User: How does this nanobody sit on its target, the alphaproteobacterial UPF0235 protein JCM17844_12950?

Target: MTASSPCFTAIEIFDRRPDGVRFSVKLTPKAASNMLDRVELDSDGAARLRVCVTVAPEKGKANKALIALLAKEFGLPKSTIHIQSGDTARLKTLHIDGDPDHLIDQLSRAMTRMSLGI

Starting nanobody: DVQLVESGGGLVQAGGSLGLSCAASGTIPSINIMGWYRQAPGKQREMVATSASNGLIVYADSAKGRFTISRDNAKNTVYLQMNSLKPEDTAVYYCNYEAFLSRYESRNYWGQGTQVTVSS

A model of the two together, with the target as the first chain:
């Protein structure tokens, strides 16, 4: 036991930007269901959200399903959600337009409701 | 059903420090968020800091580096340590507790609020 109680590990997964927030996603296509699965750390310790979609990995279809799922689960308009990088890759950076503090509060509550975290 | 007991608040000089606490009691679901919001006159209520049961901690940009949220899960209590206070931090501070009953259902509880006033 290296960590003392009652403390718990804090993880910041959202990168604050002047015009919104960014975060990393690893997309798994052809999954059993559409779901936000969990937050994980990569080998460098960077946090990312694992997302499952049922559609095939054909580019465009998986991205569209990802945006639709994020919009639904986070309660956001699809038009505010953009793939900033990784358009053809499973590892993607997403950007959400809006007030950063309001978005971070909204997104973190949605993730907690879905039991997402480390 | 959750009951919140807040403590803290008051008048401090700029550069000073103040600690807030809020204890939640009653039936406490294991998945929850506890946090602090504030509202200055003529402004909308804004998030200051939150601490989720899954370990996720979030700060407003204005609070980072000056405020520290912590929680004691055994006591279901959330704390906000506010250091390097500025007149702009003057507001009523509210404890918030959101209890998640399912993936799509939650209940929100709010404290009565406590005034924090930072002079000159």
């Amino acid at each position: 036991m290296t960590a003392s109680s009652p403390c718990f590990t804090a993880i910041e997964i959202f990168d604050r930007r002047p015009d919104g927030v960014r975060f990393s996603v690893k997309l798994t296509p052809k999954a059993a269901s559409n779901m936000l699965d969990r937050v994980e750390l990569d080998s460098d310790g960077a946090a990312r959200l694992r997302v499952c979609v049922t559609v095939a990995p054909e580019k465009g279809k998986a991205n569209k399903a990802l945006i639709a799922l994020l919009a639904k689960e986070f309660g956001l308009p699809k038009s505010t959600i953009h793939i900033q990088s990784g358009d053809t890759a499973r590892l993607k950076t997403l950007h959400i337009d809006g007030d950063p503090d309001h978005l971070i509060d909204q997104l973190s509550r949605a993730m907690t409701r879905m039991s997402l975290g480390i | 059903d959750v009951q919140l007991v807040e403590s803290g608040g008051g008048l401090v000089q700029a550069g000073g420090s103040l600690g807030l606490s809020c204890a939640a009691s009653g039936t406490i679901p294991s998945i929850n968020i506890m946090g602090w919001y504030r509202q200055a006159p003529g402004k909308q209520r804004e998030m200051v800091a939150t601490s989720a049961s899954n370990g996720l901690i979030v700060y407003a940009d204005s609070a980072k580096g000056r405020f520290t949220i912590s929680r004691d899960n055994a006591k279901n209590t959330v704390y906000l340590q506010m250091n390097s206070l500025k007149p702009e931090d003057t507001a009523v501070y509210y404890c918030n507790y959101e209890a998640f009953l399912s993936r799509y259902e939650s209940r929100n509880y709010w404290g009565q609020g406590t005034q924090v006033t930072v002079s000159s």

Model: Numbering each chain sequentially, its CDRs and some framework residues cover the target's helix from Ile104 to Arg113, while binder Asp61 pairs with target Arg16. All structures and outcomes here are computed, with no experiment behind them. Replaced residues are always the binder's and their contact partners the target's; the parent is the best design so far.

User: CDR2's Thr50 grazes Asp105, Ser108 and Arg109, and CDR3's Asn96 hydrogen-bonds to Arg109. How do valine and glutamine, respectively, change binding?

Model: They erode predicted binding, so the parent stays. Gln96 keeps the bond and Val50 barely reaches the target, but binder Asp61 loses its salt bridge, a possible cause.

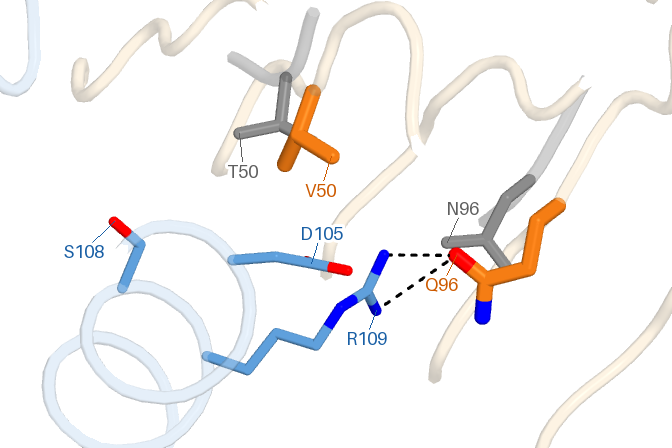
Val50 and Gln96 near target Asp105, Ser108 and Arg109, with old side chains gray, new ones orange and target residues blue. Dashes in these pictures mark polar contacts in a single prediction; the description keeps to bonds found in a majority of the models.

User: Ser51 has no steady contact, Leu56 rests on Ser108, and Arg103 engages Glu73, Arg113 and Met114. I claim alanine, isoleucine and tyrosine, respectively, bind better. Agree?

Model: Agreed, by prediction; this becomes the parent. The pose shifts: Ala51 meets Phe8, Ile56 meets Met111, and Tyr103 packs on Arg113. Binder Gly55 and Ile57 gain backbone bonds with target Ile11, a strand-like pairing that may outweigh binder Tyr37's lost hydrogen bonds.

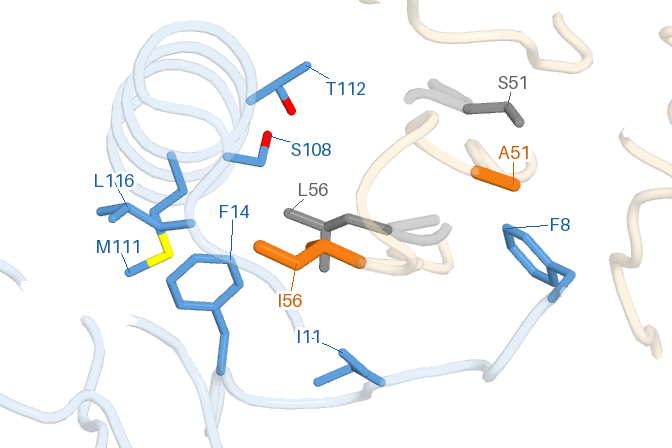
Ile56 and Ala51 with target Phe8, Ile11 and Met111.

User: Asn54 bonds to the backbone of Met111 and Leu116, Gly55 pairs with Ile11, and Ile56 touches Met111. Can serine, alanine and tyrosine in their places out-bind the parent?

Model: No, the prediction falls far short, with no reliable pose. Extra bulk at 55 or 56 may disrupt the pairing.

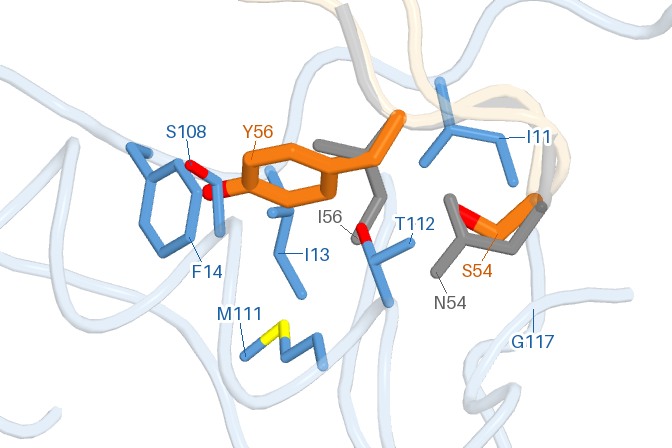
Tyr56 and Ser54 laid onto the parent's pose, near target Ile11, Phe14 and Met111.

User: What about tyrosine in place of Gly55, Ile11's partner, and serine in place of Glu98, which salt-bridges Arg109?

Model: Predicted binding collapses, and no convincing complex forms. Crowding at 55 or the missing charge could be responsible.

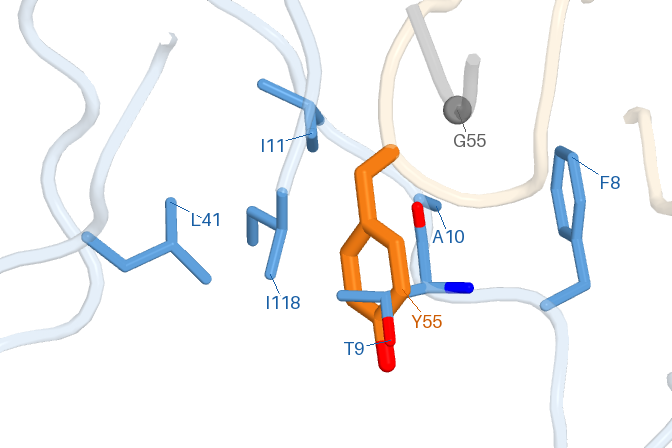
Tyr55 laid onto the parent's pose, near target Phe8 and Ile11.

User: CDR1's Ile31 touches Thr112, and Asn54 makes those backbone bonds. Arginine at 31 with isoleucine at 54 binds better: agree?

Model: Yes, as modelled, and both carry forward. Arg31 adds packing and a backbone bond at Arg113. Ile54 lies against Met111, Thr112, Ser115 and Gly117, suggesting that nonpolar packing can replace hydrogen bonds here.

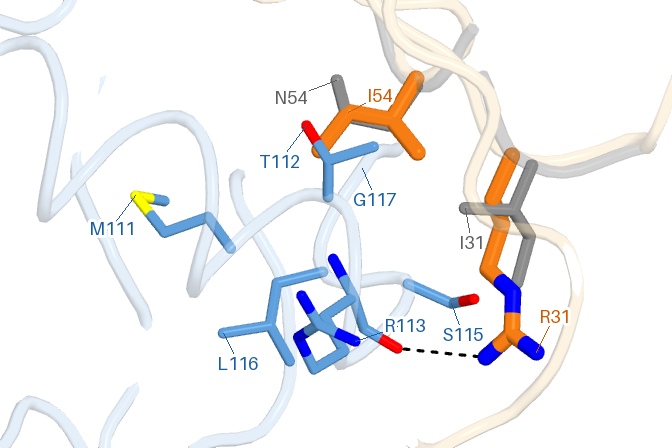
Ile54 and Arg31 with target Met111, Thr112 and Arg113.

User: Ala51 touches Phe8, and Tyr103 bonds through its backbone to Arg113. Can restoring serine and arginine beat the parent?

Model: No, it is predicted to be far weaker. Both barely reach those partners, and binder Ile57 loses Phe8 too. A hydroxyl may suit that aromatic ring poorly.

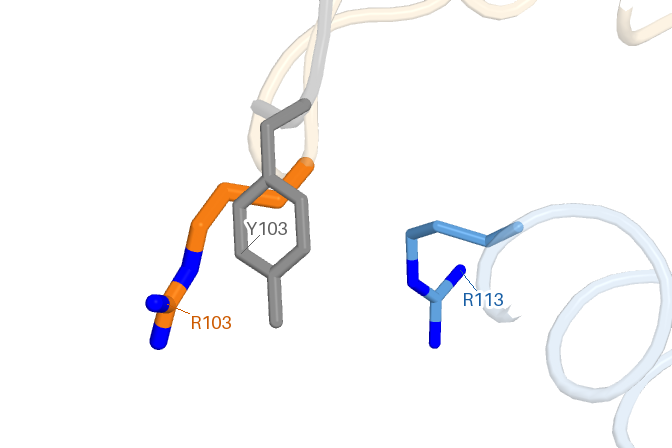
Arg103 in place of tyrosine, near target Arg113.

User: Ile57 pairs with Ile11 and covers Phe8, Ala10 and Glu12; Val58 touches Phe14 and Ile104; Tyr59 contacts Glu12 and Arg16. What do aspartate, methionine and glutamate there do?

Model: They sharply erode predicted binding, leaving no dependable pose. Two acids beside target Glu12 and a nonpolar patch plausibly clash with both.

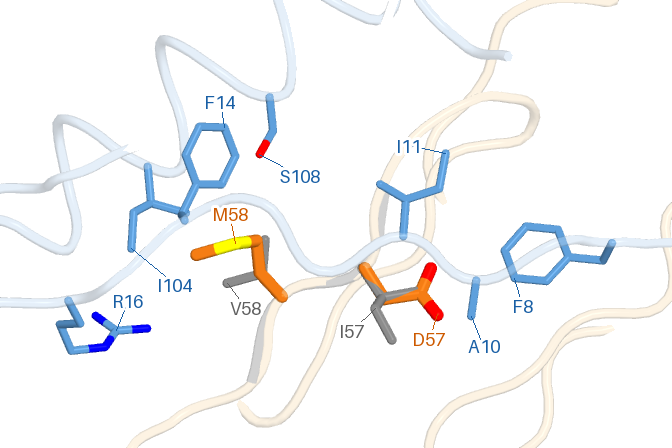
Met58 and Asp57 laid onto the parent's pose, near target Phe8, Phe14 and Ile104.

User: Ser53 grazes Phe8 and Thr112, Glu98 packs and pairs with Arg109, and Tyr104 has no steady contact. Tyrosine at 53 with aspartates at 98 and 104 is better: agree?

Model: I disagree; it is computed to be much worse. Tyr53 only brushes Phe8 and Asp104 finds no partner. Asp98 keeps the salt bridge without the packing, so its shorter reach may contribute.

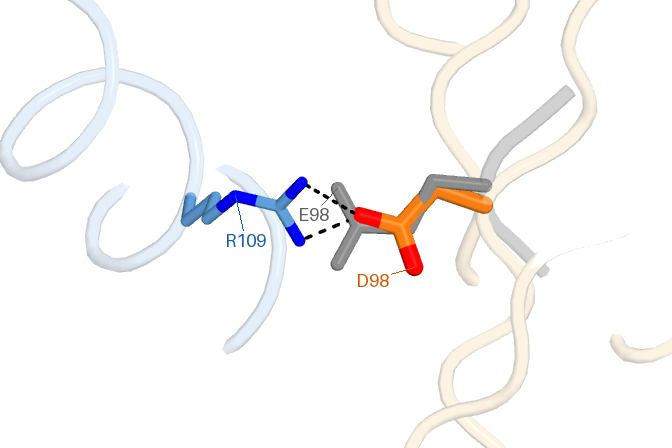
Asp98 in place of glutamate, with target Arg109.

User: Ala52 skims Phe8 and Thr112, while Glu105 has no regular partner. Can isoleucine and glutamine, respectively, out-bind the parent?

Model: No, the variant falls far short in prediction. Ile52 packs on Ser108 and Thr112, but binder Ile54 loses Thr112 and Tyr103 loses its backbone bond. The added bulk may displace its neighbours.

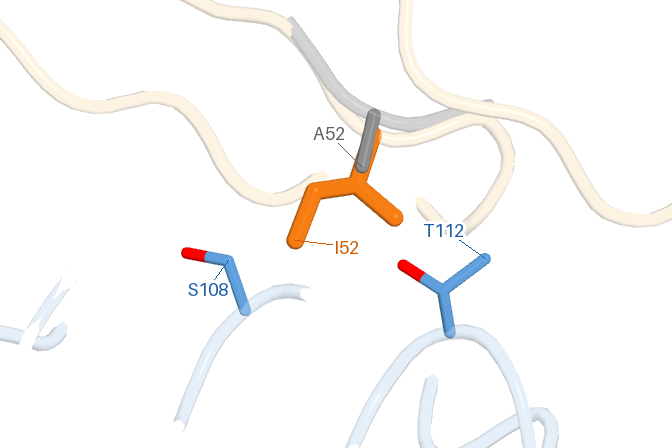
Ile52 with target Ser108 and Thr112.

User: How does binding change with arginine in place of Tyr103, backbone-bonded to Arg113, and aspartate in place of the unengaged Asn108?

Model: Predicted binding is about unchanged, and the parent stays. Neither new residue makes steady contact. Tyr103 thus seems dispensable, casting suspicion on Ser51 in the earlier reversal.

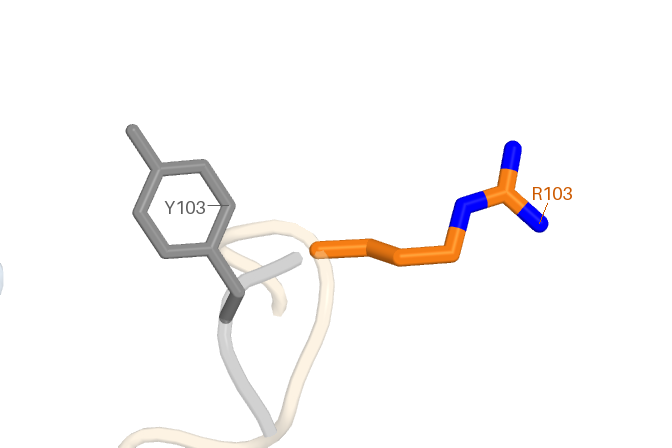
Arg103 in place of tyrosine, with no target residue close enough to draw.

User: Ile56 packs on Met111, and Tyr103 bonds to Arg113. I claim threonine and histidine there improve binding.

Model: The prediction disagrees: far worse, with no trustworthy pose. Threonine is smaller and more polar than isoleucine, perhaps a poor match for methionine.

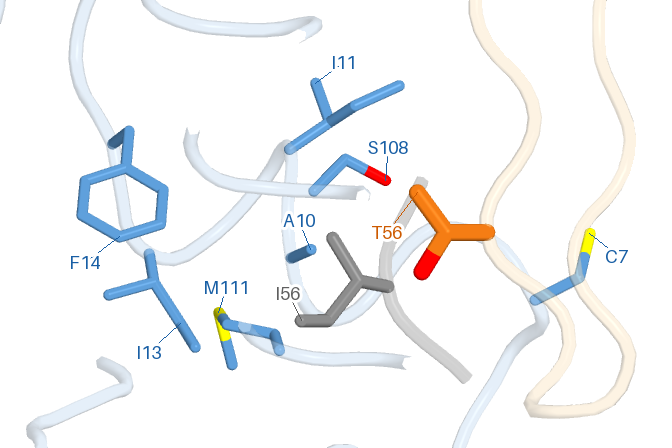
Thr56 with target Ile11, Phe14 and Met111.

User: Asn32 grazes Thr112, Tyr59 contacts Glu12 and Arg16, and Glu98 salt-bridges Arg109. Can glutamine, leucine and glycine, respectively, do better?

Model: No, modelled binding is much weaker. Gln32 still only grazes, Leu59 keeps the Arg16 backbone bond but loses Glu12, and Gly98 gives up the salt bridge. Binder Tyr37 regains hydrogen bonds, apparently too little compensation.

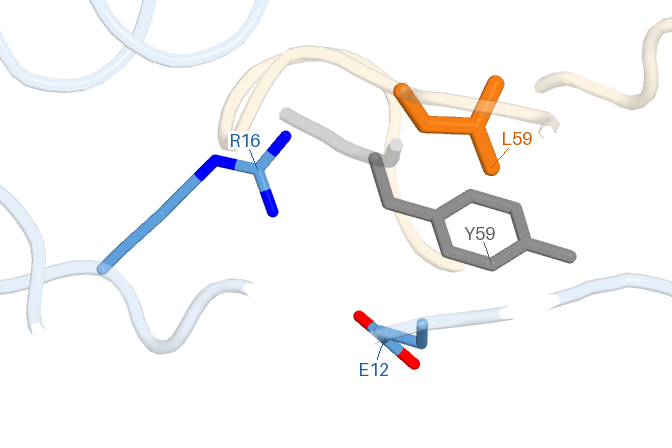
Leu59 with target Glu12 and Arg16.

User: Arg31 contacts Thr112 and Arg113, while Arg107 has no steady partner. What do isoleucine at 31 and glutamate at 107 do?

Model: They leave predicted binding roughly as is, so neither is kept. Ile31 packs on Thr112 and Leu116, and Glu107 stays unengaged. This hints that Ile54 mattered more than Arg31 when they arrived together.

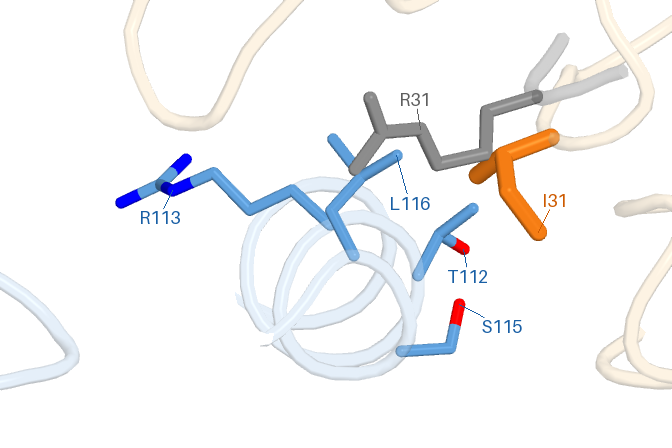
Ile31 with target Thr112, Arg113 and Leu116.

User: Ala52 skims Phe8 and Thr112, and Tyr103 bonds to Arg113. Tryptophan and aspartate in their places bind better: agree?

Model: No, they are expected to bind far worse. Asp103 keeps the bond. Trp52 reaches Ser108 and Arg109, while binder Ile33 loses Arg109 and Thr112, again suggesting crowding at 52.

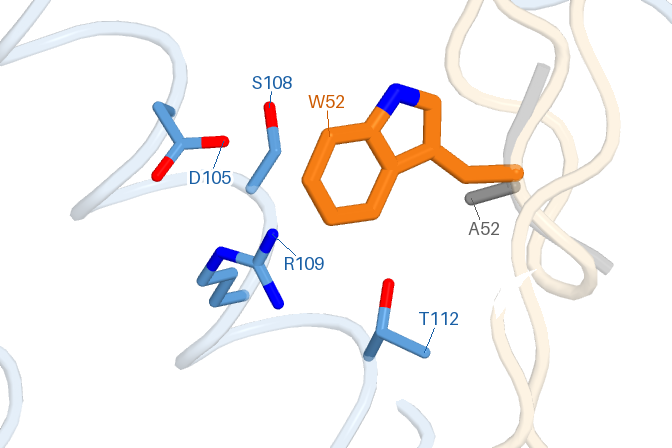
Trp52 with target Ser108, Arg109 and Thr112.

User: Can lysine in place of Ile56, on Met111, and tryptophan in place of the unengaged Glu105 out-bind the parent?

Model: No, the prediction is far poorer and the pose uncertain. Lysine would put a charge among nonpolar side chains, a likely penalty.

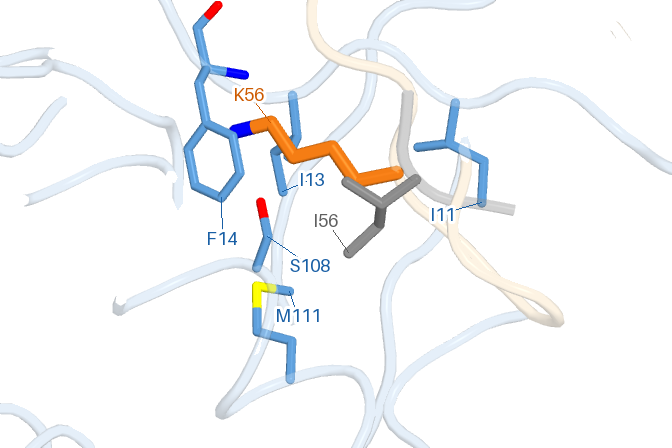
Lys56 laid onto the parent's pose, near target Ile11, Phe14 and Met111.

User: Arg31 contacts Thr112 and Arg113, and Phe100 lies on Arg109, Thr112 and Arg113. How do lysine and leucine, respectively, affect binding?

Model: They boost predicted binding, giving a new parent. Lys31 keeps the Arg113 contacts, Leu100 keeps phenylalanine's partners, and binder Glu105 gains a backbone bond to Arg113. Slimmer side chains may let the loops settle, though neither is tested alone.

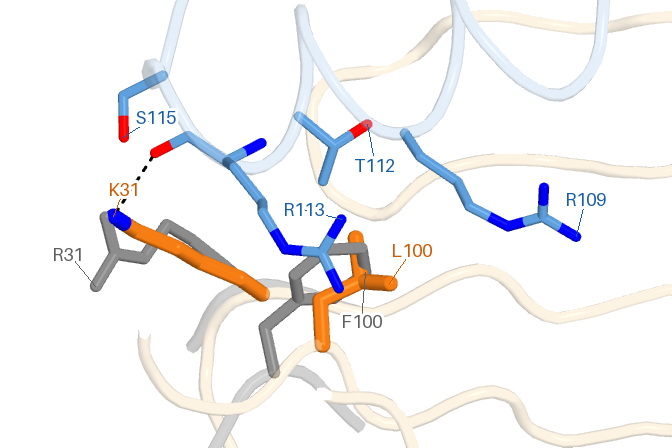
Leu100 and Lys31 with target Arg109, Thr112 and Arg113.

User: Gly55 pairs with Ile11, and Leu100 rests on that helix. I claim arginine at 55 with proline at 100 is better.

Model: I disagree; predicted binding is far worse, without a credible pose. Position 55 may lack room for a side chain, and proline could distort CDR3.

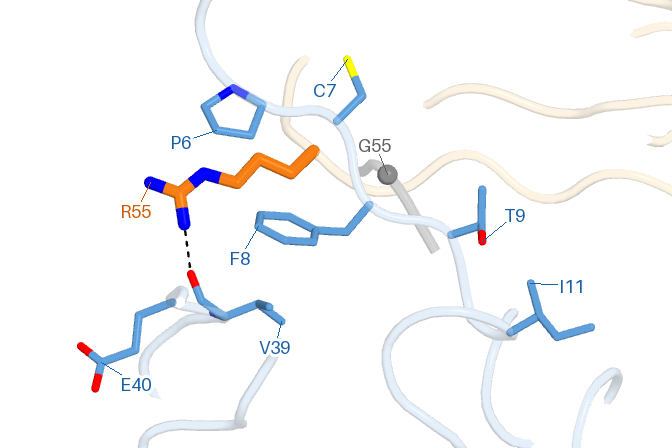
Arg55 near target Phe8, Thr9 and Ile11.

User: Lys31 holds Arg113, and Ile54 packs on Met111, Thr112 and Gly117. Can glutamate and methionine, respectively, beat the parent?

Model: No, the prediction falls far short, with no settled pose. There are no contacts to explain it or to separate the replacements.

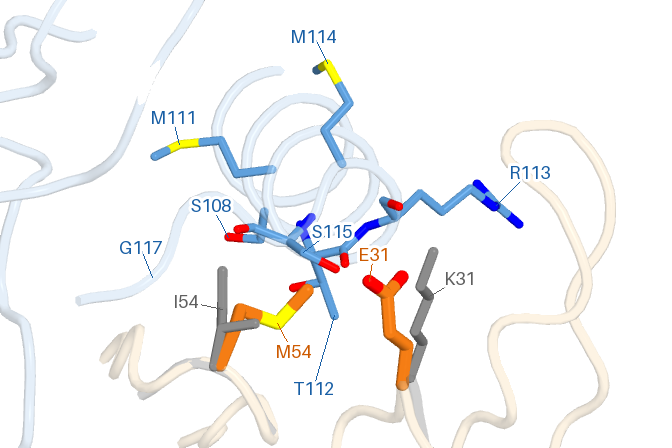
Met54 and Glu31 laid onto the parent's pose, near target Met111, Thr112 and Arg113.

User: Which design is best overall?

Model: The one carrying Lys31, Ala51, Ile54, Ile56, Leu100 and Tyr103. It is predicted to bind far better than the start, with a confidently modelled interface.

Final nanobody: DVQLVESGGGLVQAGGSLGLSCAASGTIPSKNIMGWYRQAPGKQREMVATAASIGIIVYADSAKGRFTISRDNAKNTVYLQMNSLKPEDTAVYYCNYEALLSYYESRNYWGQGTQVTVSS

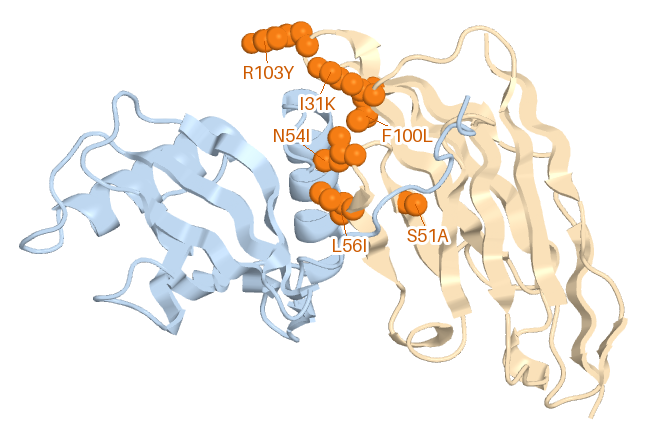
The final complex, with the target pale blue, the binder pale orange and side chains that differ from the start as orange spheres.

User: What does this target want from a binder?

Model: The predictions favor a CDR2 whose Gly55 and Ile57 pair with the backbone of target Ile11. Around that, they favor nonpolar side chains: binder Ile54 and Ile56 on target Met111, Ile57 on target Phe8, and Val58 on target Ile104, with small alanines at 51 and 52. Binder Glu98 and Asp61 supply acids for target Arg109 and Arg16, Leu100 covers the helix, and Lys31 bonds to target Arg113's backbone. Positions 31 and 103 tolerate some variation.

They disfavor bulk at 52, any side chain at 55, polar or charged residues at 56 and 57, and shortening Glu98. Every variant combines replacements, so these individual preferences remain inferences.